# Refining a nanobody against a sulfur carrier protein

The target is the molybdopterin synthase sulfur carrier subunit from Chloroflexota, a small protein of the kind that delivers sulfur during molybdenum cofactor synthesis. The site combines a helical surface with neighboring loops, and offers a mix of charged, polar and nonpolar side chains. The binder is a 126-residue nanobody.

Target sequence: MQIRAYATLRDIMGRSTIEMAVGAGTTAGQVLARLSAGHPGLREKLWDADGQLTGFVTVLLNGRALEYLNGLDTLVADDDTMSLFPPVGGG

Starting nanobody: QVQLVESGGGPVEAGGSLRLSCAASGRTSYIKSMAWFRQAPGKEREFLSVLRWRDGRTSIADSVKGRFTMSRDPAKITVYLQMNGLKPEDTAVYYCAAMPVPFKGGPIVPEDFLDWGQGTQVTVSS

The predicted pose of the binder on its target:
Amino acid sequence: MQIRAYATLRDIMGRSTIEMAVGAGTTAGQVLARLSAGHPGLREKLWDADGQLTGFVTVLLNGRALEYLNGLDTLVADDDTMSLFPPVGGG
Amino acid sequence: QVQLVESGGGPVEAGGSLRLSCAASGRTSYIKSMAWFRQAPGKEREFLSVLRWRDGRTSIADSVKGRFTMSRDPAKITVYLQMNGLKPEDTAVYYCAAMPVPFKGGPIVPEDFLDWGQGTQVTVSS
Repeated sequence: MQIRAYATLRDIMGRSTIEMAVGAGTTAGQVLARLSAGHPGLREKLWDADGQLTGFVTVLLNGRALEYLNGLDTLVADDDTMSLFPPVGGG
Repeated sequence: QVQLVESGGGPVEAGGSLRLSCAASGRTSYIKSMAWFRQAPGKEREFLSVLRWRDGRTSIADSVKGRFTMSRDPAKITVYLQMNGLKPEDTAVYYCAAMPVPFKGGPIVPEDFLDWGQGTQVTVSS
């Protein structure tokens, strides 16, 4: 699958696009955990102290936010695209 | 952060048994799954077992099913790996690992885990 990082997340991940192979039964939560393990600066932006998503990073799967799917339990496939956006600037 | 400390490794004769422990400390509410892996010299880390923290449900790799069992003590925030019928090919460093998501029956790879212990050596003599 393809993971796209936007805005300041490109700096944290060191690139705008990552290719990741996933097997059948892989979830969005596992993908995000794997990204966090490979990119330490991402861990604290994604996960709160209880291991839940902070909501600071918007996560889309094929253009749809995870909360409109099955959240972290959403199944992913190798042809999916996940997009990560930083917090909406309030100013 | 989360700290994981393995213990209970050591030398054992073939056919013998060992029980490994992994105690978690620090931000332990972060932990949703804990797993055991092992790494023999010159090999990649091999998945052995995973436990889902919320309900204690486990999954065991086929290669050790029937010989290895994973369990937990939720009061001590500790997981165990009971290893029976040990063989020389079980010789490896055994690692405990944790991730912030519950496992869901899909593939489990080392890259899913954010926190790792330092490992404990198990040596099985013939």

Residues are numbered sequentially along each chain, not by an antibody convention. All structures and outcomes here are computed, with each mutation's effect inferred from a prediction of the interface rather than measured.

At the start, the nanobody's CDR3 loop supplies most of the contacts, reaching target residues that include Q30, R34, R43, W47 and D73. CDR1 meets the target's R43 and its loop from A49 to G51. Each variant is built on the incumbent, the best design so far, and compared with it.

## CDR3 beside the target's A24 loop and R34 helix

The first variant is G106R. The binder's G106, in CDR3, only grazes the target's A24 and G25. Predicted affinity for this variant goes down. The arginine-bearing binder cannot be placed reliably on the target, so no new contacts can be read. A long, charged side chain may be hard to accommodate so near the target's loop.

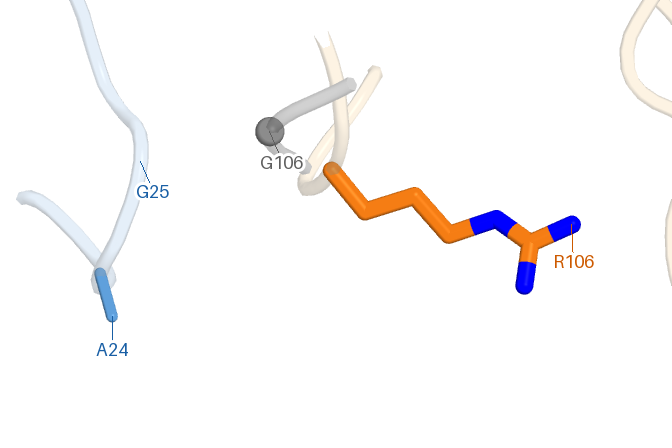
G106R beside the target's A24 and G25, with the old side chain in gray, the new one in orange and target residues in blue. Throughout, dashed lines are the polar contacts of just the one model drawn; the text follows the consensus of the predictions, so the two can differ.

G106W puts tryptophan in place of the same glycine, next to the target's A24 and G25. Its predicted effect on binding is a large reduction, and the binding mode again becomes uncertain. Light contact does not necessarily mean there is a pocket to fill, and the indole ring may have nowhere to go.

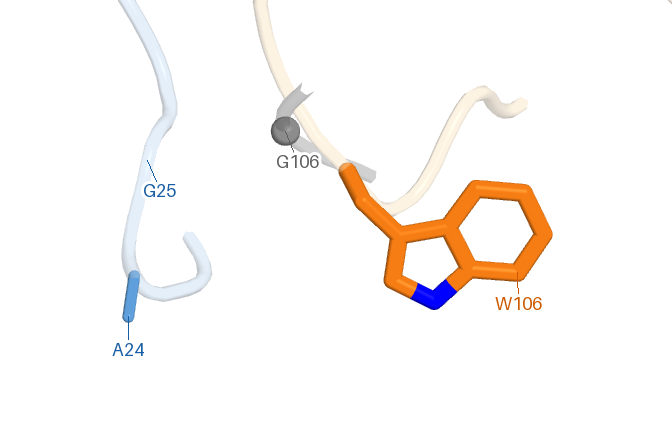
G106W laid onto the earlier design's pose, with the target's A24 and G25.

D112G removes a CDR3 aspartate that hydrogen-bonds to the target's Q30 and forms a salt bridge with its R34. The binder bearing D112G underperforms the incumbent in the prediction, and its pose is unresolved. Glycine can make neither side-chain interaction, which suggests that the carboxylate helps hold CDR3 against the helix.

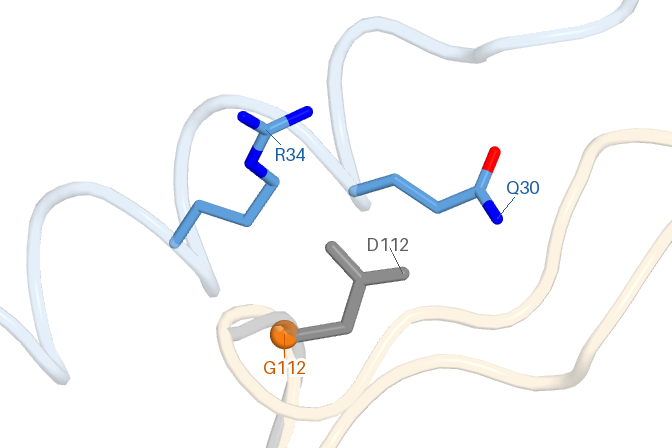
D112G with the target's Q30 and R34.

G106Y tries tyrosine at the glycine that brushes the target's A24 and G25. All told, this variant is predicted to bind much more weakly. It has no dependable pose, and it echoes tryptophan: aromatic bulk seems especially unsuitable here, even with a polar hydroxyl attached.

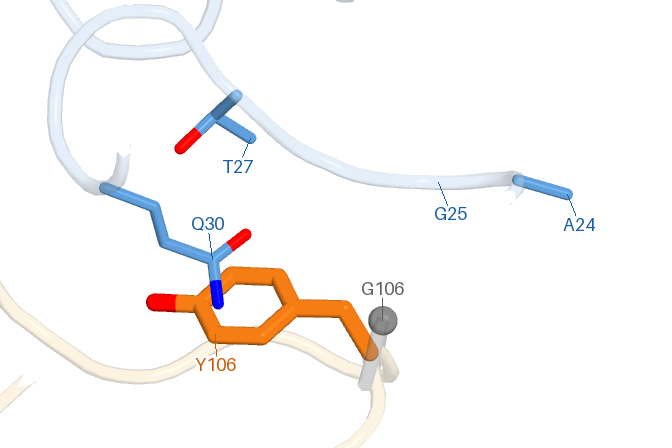
G106Y with the target's A24, G25, T27 and Q30.

F113G strips the ring from a CDR3 phenylalanine that makes only slight contact with the target's A37. Predicted affinity falls, and the model cannot settle on a placement. So faint a contact hardly explains the loss. The ring may instead support the shape of CDR3, which a flexible glycine would loosen.

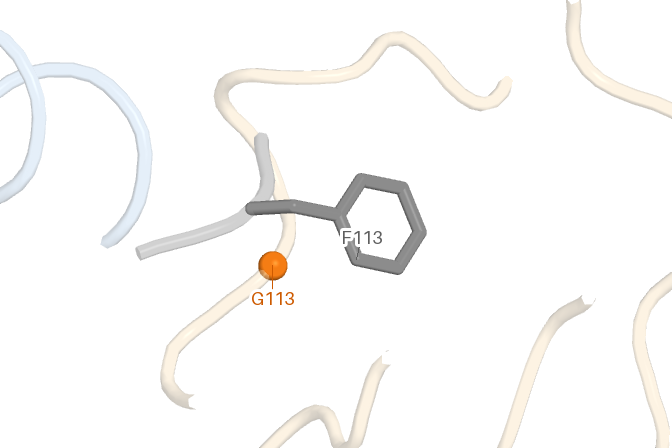
Close-up of F113G, with no target residue near enough to be drawn.

G106S makes a much smaller addition to the glycine beside the target's A24 and G25. The computed effect is to reduce binding, again with an uncertain pose. Since even serine loses ground, bulk is probably only part of the problem. Glycine can adopt backbone angles that are difficult for other residues, and this stretch of loop may need them.

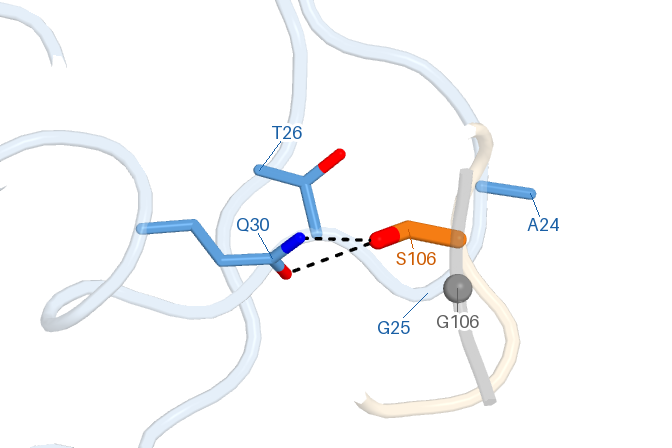
G106S with the target's A24, G25, T26 and Q30.

D112N replaces the aspartate that engages the target's Q30 and R34 with its neutral amide counterpart. The binder bearing it is predicted to underperform the incumbent, and it lacks a reliable pose. Asparagine has nearly the same shape and can still hydrogen-bond, but cannot form a salt bridge. That points to the negative charge as important. The starting design remains the incumbent.

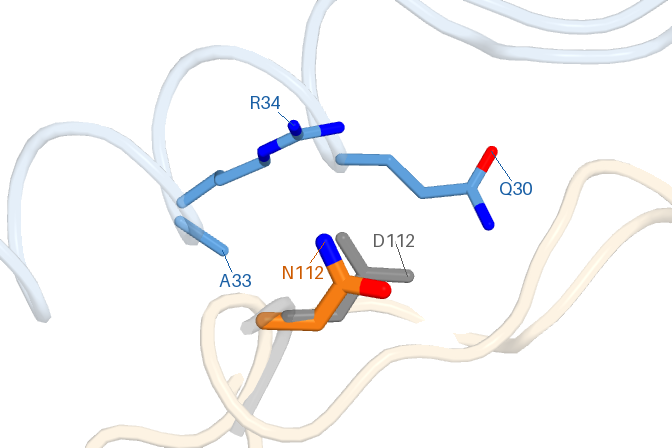
D112N with the target's Q30, A33 and R34.

## The end of CDR3 and the target's R43

D115I exchanges an aspartate at the end of CDR3, salt-bridged to the target's R43, for isoleucine. All told, the variant is predicted to bind much more strongly, and it becomes the incumbent.

I115 itself makes no lasting contact with the target, but the whole pose shifts. In CDR1, the binder's R27 gains a salt bridge with the target's D50, and both R27 and Y30 now rest against that residue. The binder's Y30 gives up its hydrogen bond and packing with the target's R43, while its K32 loses a hydrogen bond to the D50 backbone.

The gain therefore seems indirect. Removing the salt bridge, or changing the loop's preferred shape, may let the nanobody settle into a better orientation. A favorable-looking ion pair need not benefit the complex as a whole.

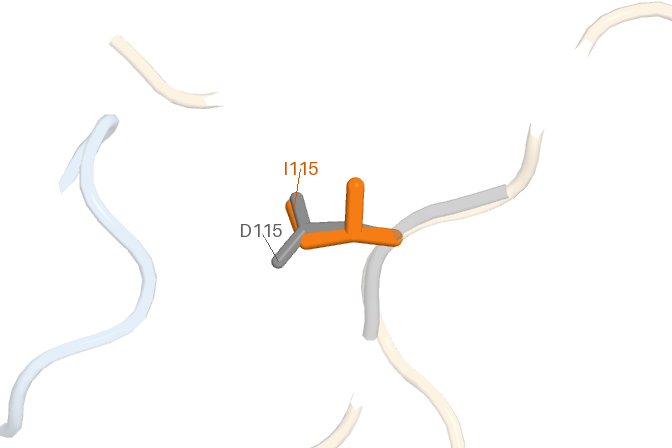
D115I with the old binder laid onto the new pose, and no target residue near enough to be drawn.

## CDR3 along the helix and the T27–L75 surface

E111M alters a CDR3 glutamate that, in the new pose, lies against the target's R34 and A37 and shares a backbone-to-backbone hydrogen bond with R34. Predicted affinity drops sharply. Methionine keeps the packing, but the hydrogen bond disappears. Farther away, the binder's P100 loses contact with the target's L72, and its K104 loses a hydrogen bond to the D73 backbone. Because methionine offers the same backbone atoms, the loop has probably moved, perhaps for want of an acidic group near the positive R34.

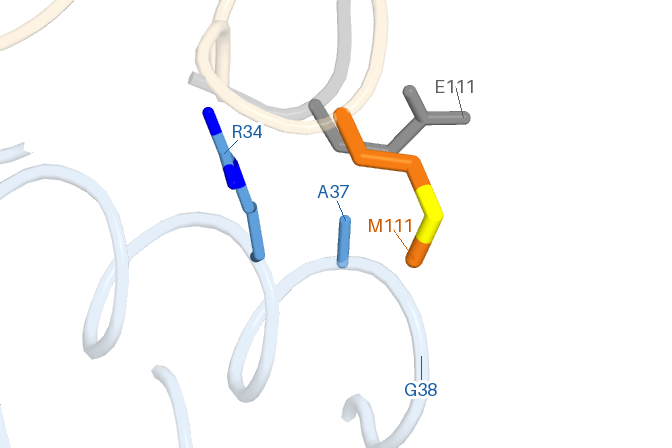
E111M with the target's R34, A37 and G38.

G105N adds an amide side chain to a CDR3 glycine that just brushes the target's A24. The modelled effect is a large reduction in binding. Asparagine makes the same faint contact, so the contacts do not explain the result. Like its neighbor G106, this glycine may matter for the loop's conformation.

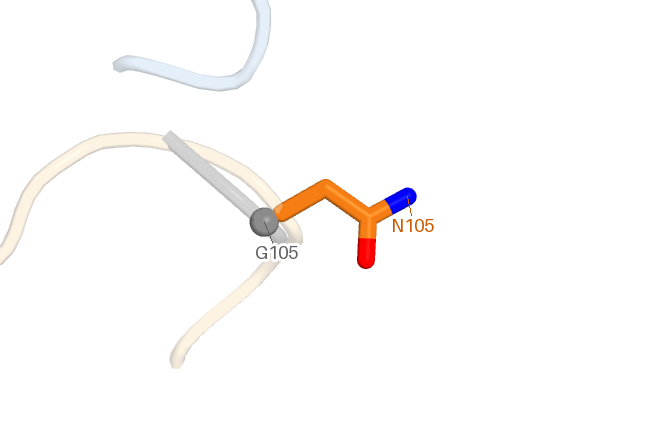
Close-up of G105N, with no target residue near enough to be drawn.

D112Q returns to the aspartate, which now packs against the target's Q30 while keeping its hydrogen bond there and its salt bridge with R34. The binder bearing D112Q falls far behind the incumbent in the prediction, with no trustworthy pose. Glutamine is polar but neutral, and its extra reach apparently cannot make up for the missing charge.

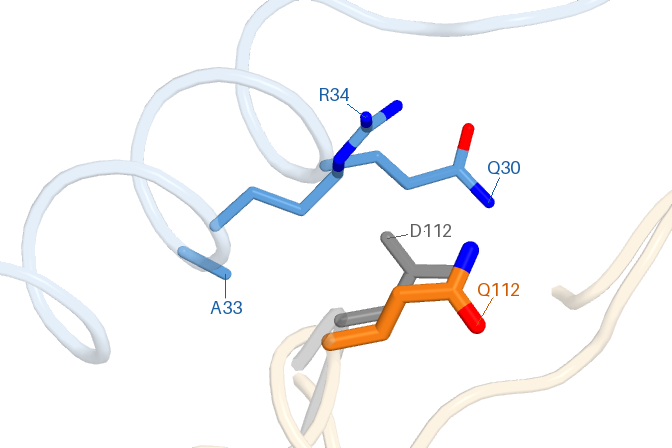
D112Q with the target's Q30, A33 and R34.

K104L changes a CDR3 lysine that lies against the target's T27 and L75 and hydrogen-bonds to the backbone of D73. All told, the variant is predicted to bind more strongly, making D115I+K104L the incumbent. Leucine gives up the hydrogen bond but retains the packing with T27 and L75. The useful part of lysine was probably its hydrocarbon stem. Leucine can cover this fairly nonpolar patch with less flexibility and no charge to shield from water.

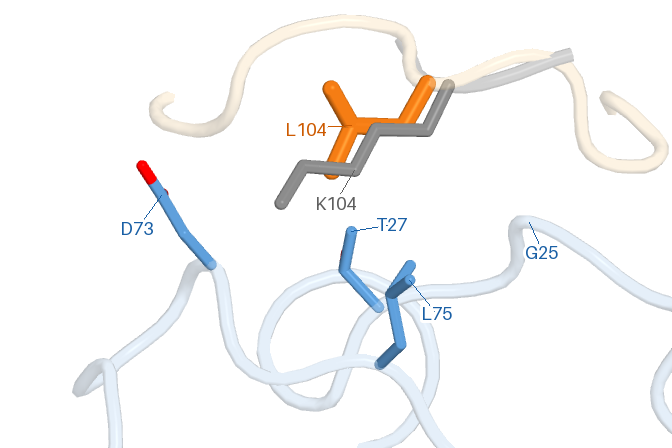
K104L with the target's G25, T27, D73 and L75.

G105N is now tried beside the new leucine, where the binder's glycine lightly touches the target's A24 and G25. Predicted affinity goes down steeply, and this time the pose is uncertain too. A large loss in both backgrounds strengthens the inference that the loop depends on this glycine.

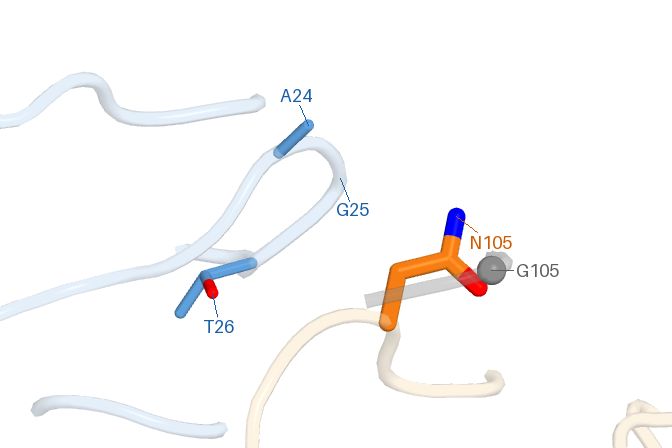
G105N with the target's A24, G25 and T26.

## CDR1 and CDR3 around the target's D73

K32Q neutralizes a CDR1 lysine that has no persistent target contact in the incumbent. The predicted effect is to reduce binding greatly. Glutamine makes no lasting contact either, and the only contact lost is between the binder's M99 and the target's Q30. That is a thin explanation for so large a change. The lysine may help position CDR3 or attract acidic target residues from a distance.

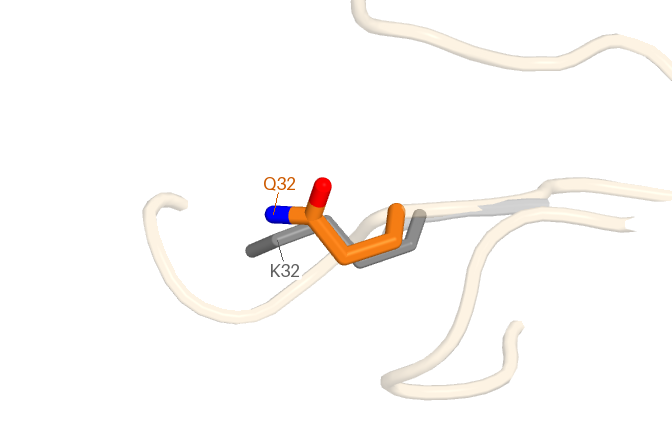
Close-up of K32Q, with no target residue near enough to be drawn.

P102T replaces a CDR3 proline that sits against the target's D73. The binder bearing it is predicted to outperform the incumbent, and D115I+K104L+P102T is carried forward.

T102 hydrogen-bonds to D73 through both its backbone and its side chain. Proline has neither a backbone NH nor a hydroxyl, so threonine plausibly suits an aspartate much better. The binder's K32 also gains a salt bridge with D73, and its V101 gains contact with the target's G29. These additions appear to outweigh the contacts lost by the binder's M99 and P100, with the target's Q30 and W47 respectively.

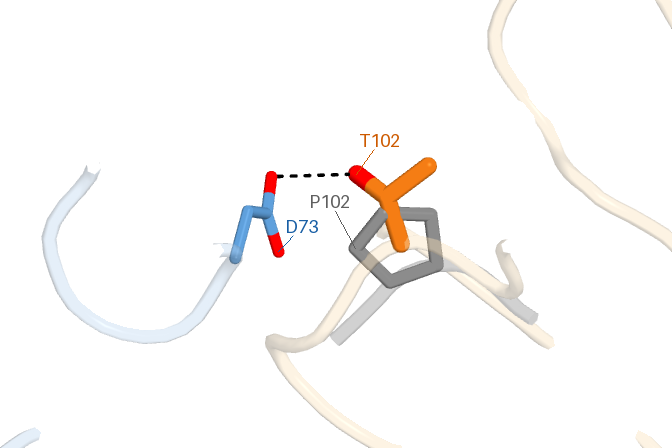
P102T with the target's D73.

## The helical face, from R43 to G29

L114A shortens a CDR3 leucine that nestles against the target's R43 and W47 and hydrogen-bonds to R43 through its backbone. All told, this variant is predicted to bind more weakly. Alanine only skims R43, and the binder's P100 loses contact with the target's L72. Leucine's bulk probably covers the tryptophan ring and the arginine's stem while holding the backbone in place.

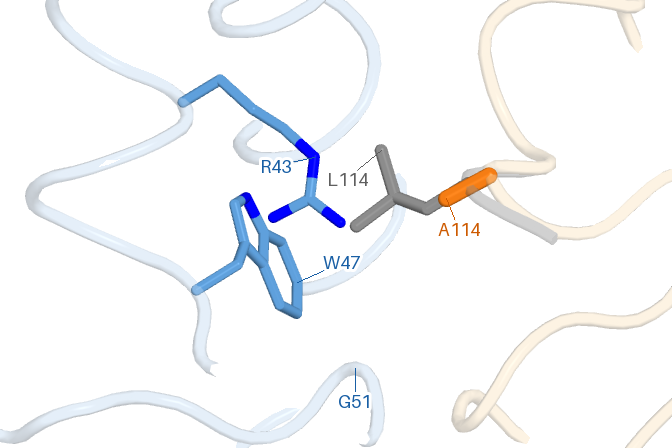
L114A with the target's R43, W47 and G51.

D112Y puts an aromatic ring in place of the aspartate still paired with the target's Q30 and R34. Predicted affinity falls markedly, and the binder cannot be placed with confidence. Glycine, asparagine, glutamine and tyrosine differ widely in size, but all remove the charge, making the lost salt bridge the likeliest shared cause.

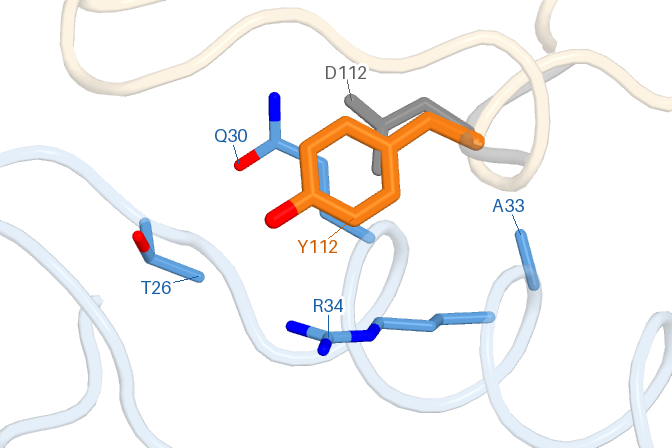
D112Y with the target's T26, Q30, A33 and R34.

V109T swaps a CDR3 valine resting against the target's R34 for a polar residue of similar shape. It does essentially nothing to predicted binding, and the incumbent stays. Threonine touches R34 more lightly, while the binder's E111 regains a backbone hydrogen bond with R34 that the incumbent lacks. The two changes may offset each other.

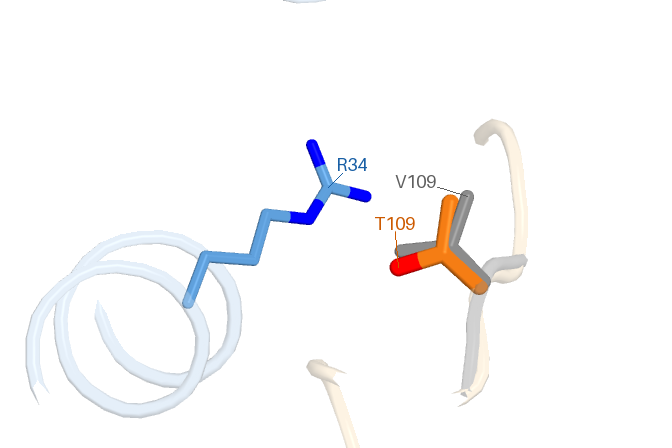
V109T with the target's R34.

V101T makes the same substitution at a CDR3 valine lying against the target's T27, G29 and L72. The binder bearing it performs like the incumbent in the prediction, so it is not adopted. Threonine keeps the packing with G29 and L72 and hydrogen-bonds to T27, D73 and the L72 backbone. The binder's P100 also regains contact with the target's W47. The new bonds may merely repay the cost of taking a hydroxyl out of water.

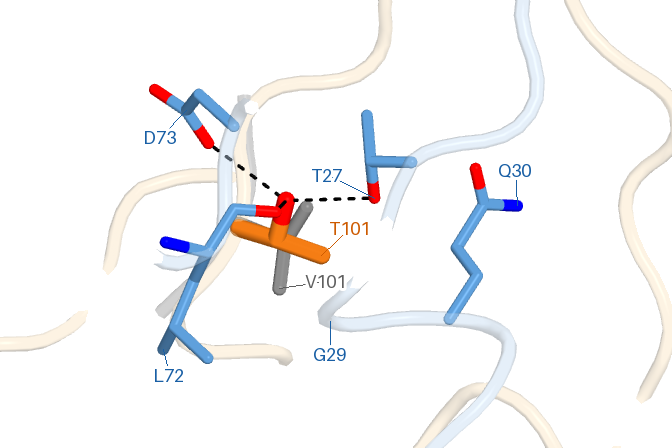
V101T with the target's T27, G29, Q30, L72 and D73.

## The resulting complex

The best design overall is D115I+K104L+P102T. It is predicted to bind much more strongly than the starting nanobody, and its interface is modelled with confidence.

Final nanobody: QVQLVESGGGPVEAGGSLRLSCAASGRTSYIKSMAWFRQAPGKEREFLSVLRWRDGRTSIADSVKGRFTMSRDPAKITVYLQMNGLKPEDTAVYYCAAMPVTFLGGPIVPEDFLIWGQGTQVTVSS

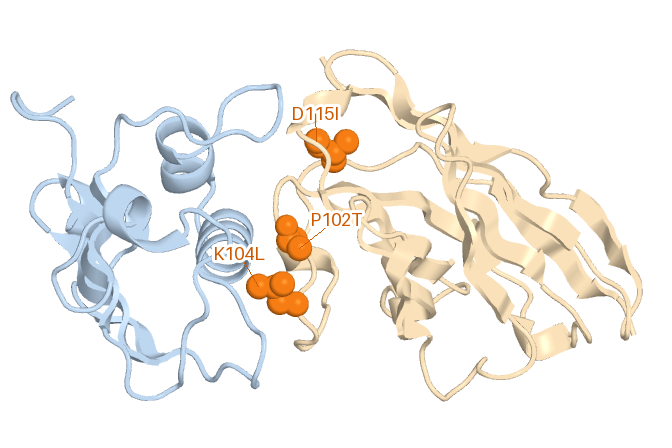
The whole final complex, with the target in pale blue, the binder in pale orange and the side chains that differ from the start as orange spheres.

## What this target wants from a binder

The predictions favor a CDR3 that matches each patch of the target with its own chemistry. The binder's D112 supplies a negative charge to the target's R34 and a hydrogen bond to Q30, and glutamate is preferred over methionine at neighboring position 111. The target's D73 suits hydrogen-bond donors and positive charge, provided by the binder's T102 and K32. Leucine is favored at binder position 104, against the target's T27 and L75, and at 114, against R43 and W47.

At binder position 115, isoleucine is favored over aspartate, apparently through a pose in which the binder's R27 pairs with the target's D50. Binder positions 101 and 109 accept either valine or threonine.

The predictions argue against neutralizing the binder's D112, E111 or K32, trimming its F113 or L114, or replacing its G105 or G106, with aromatic rings especially costly at 106. Several of these residues make little direct contact, so a sparse contact pattern is no guarantee that a position is free to change.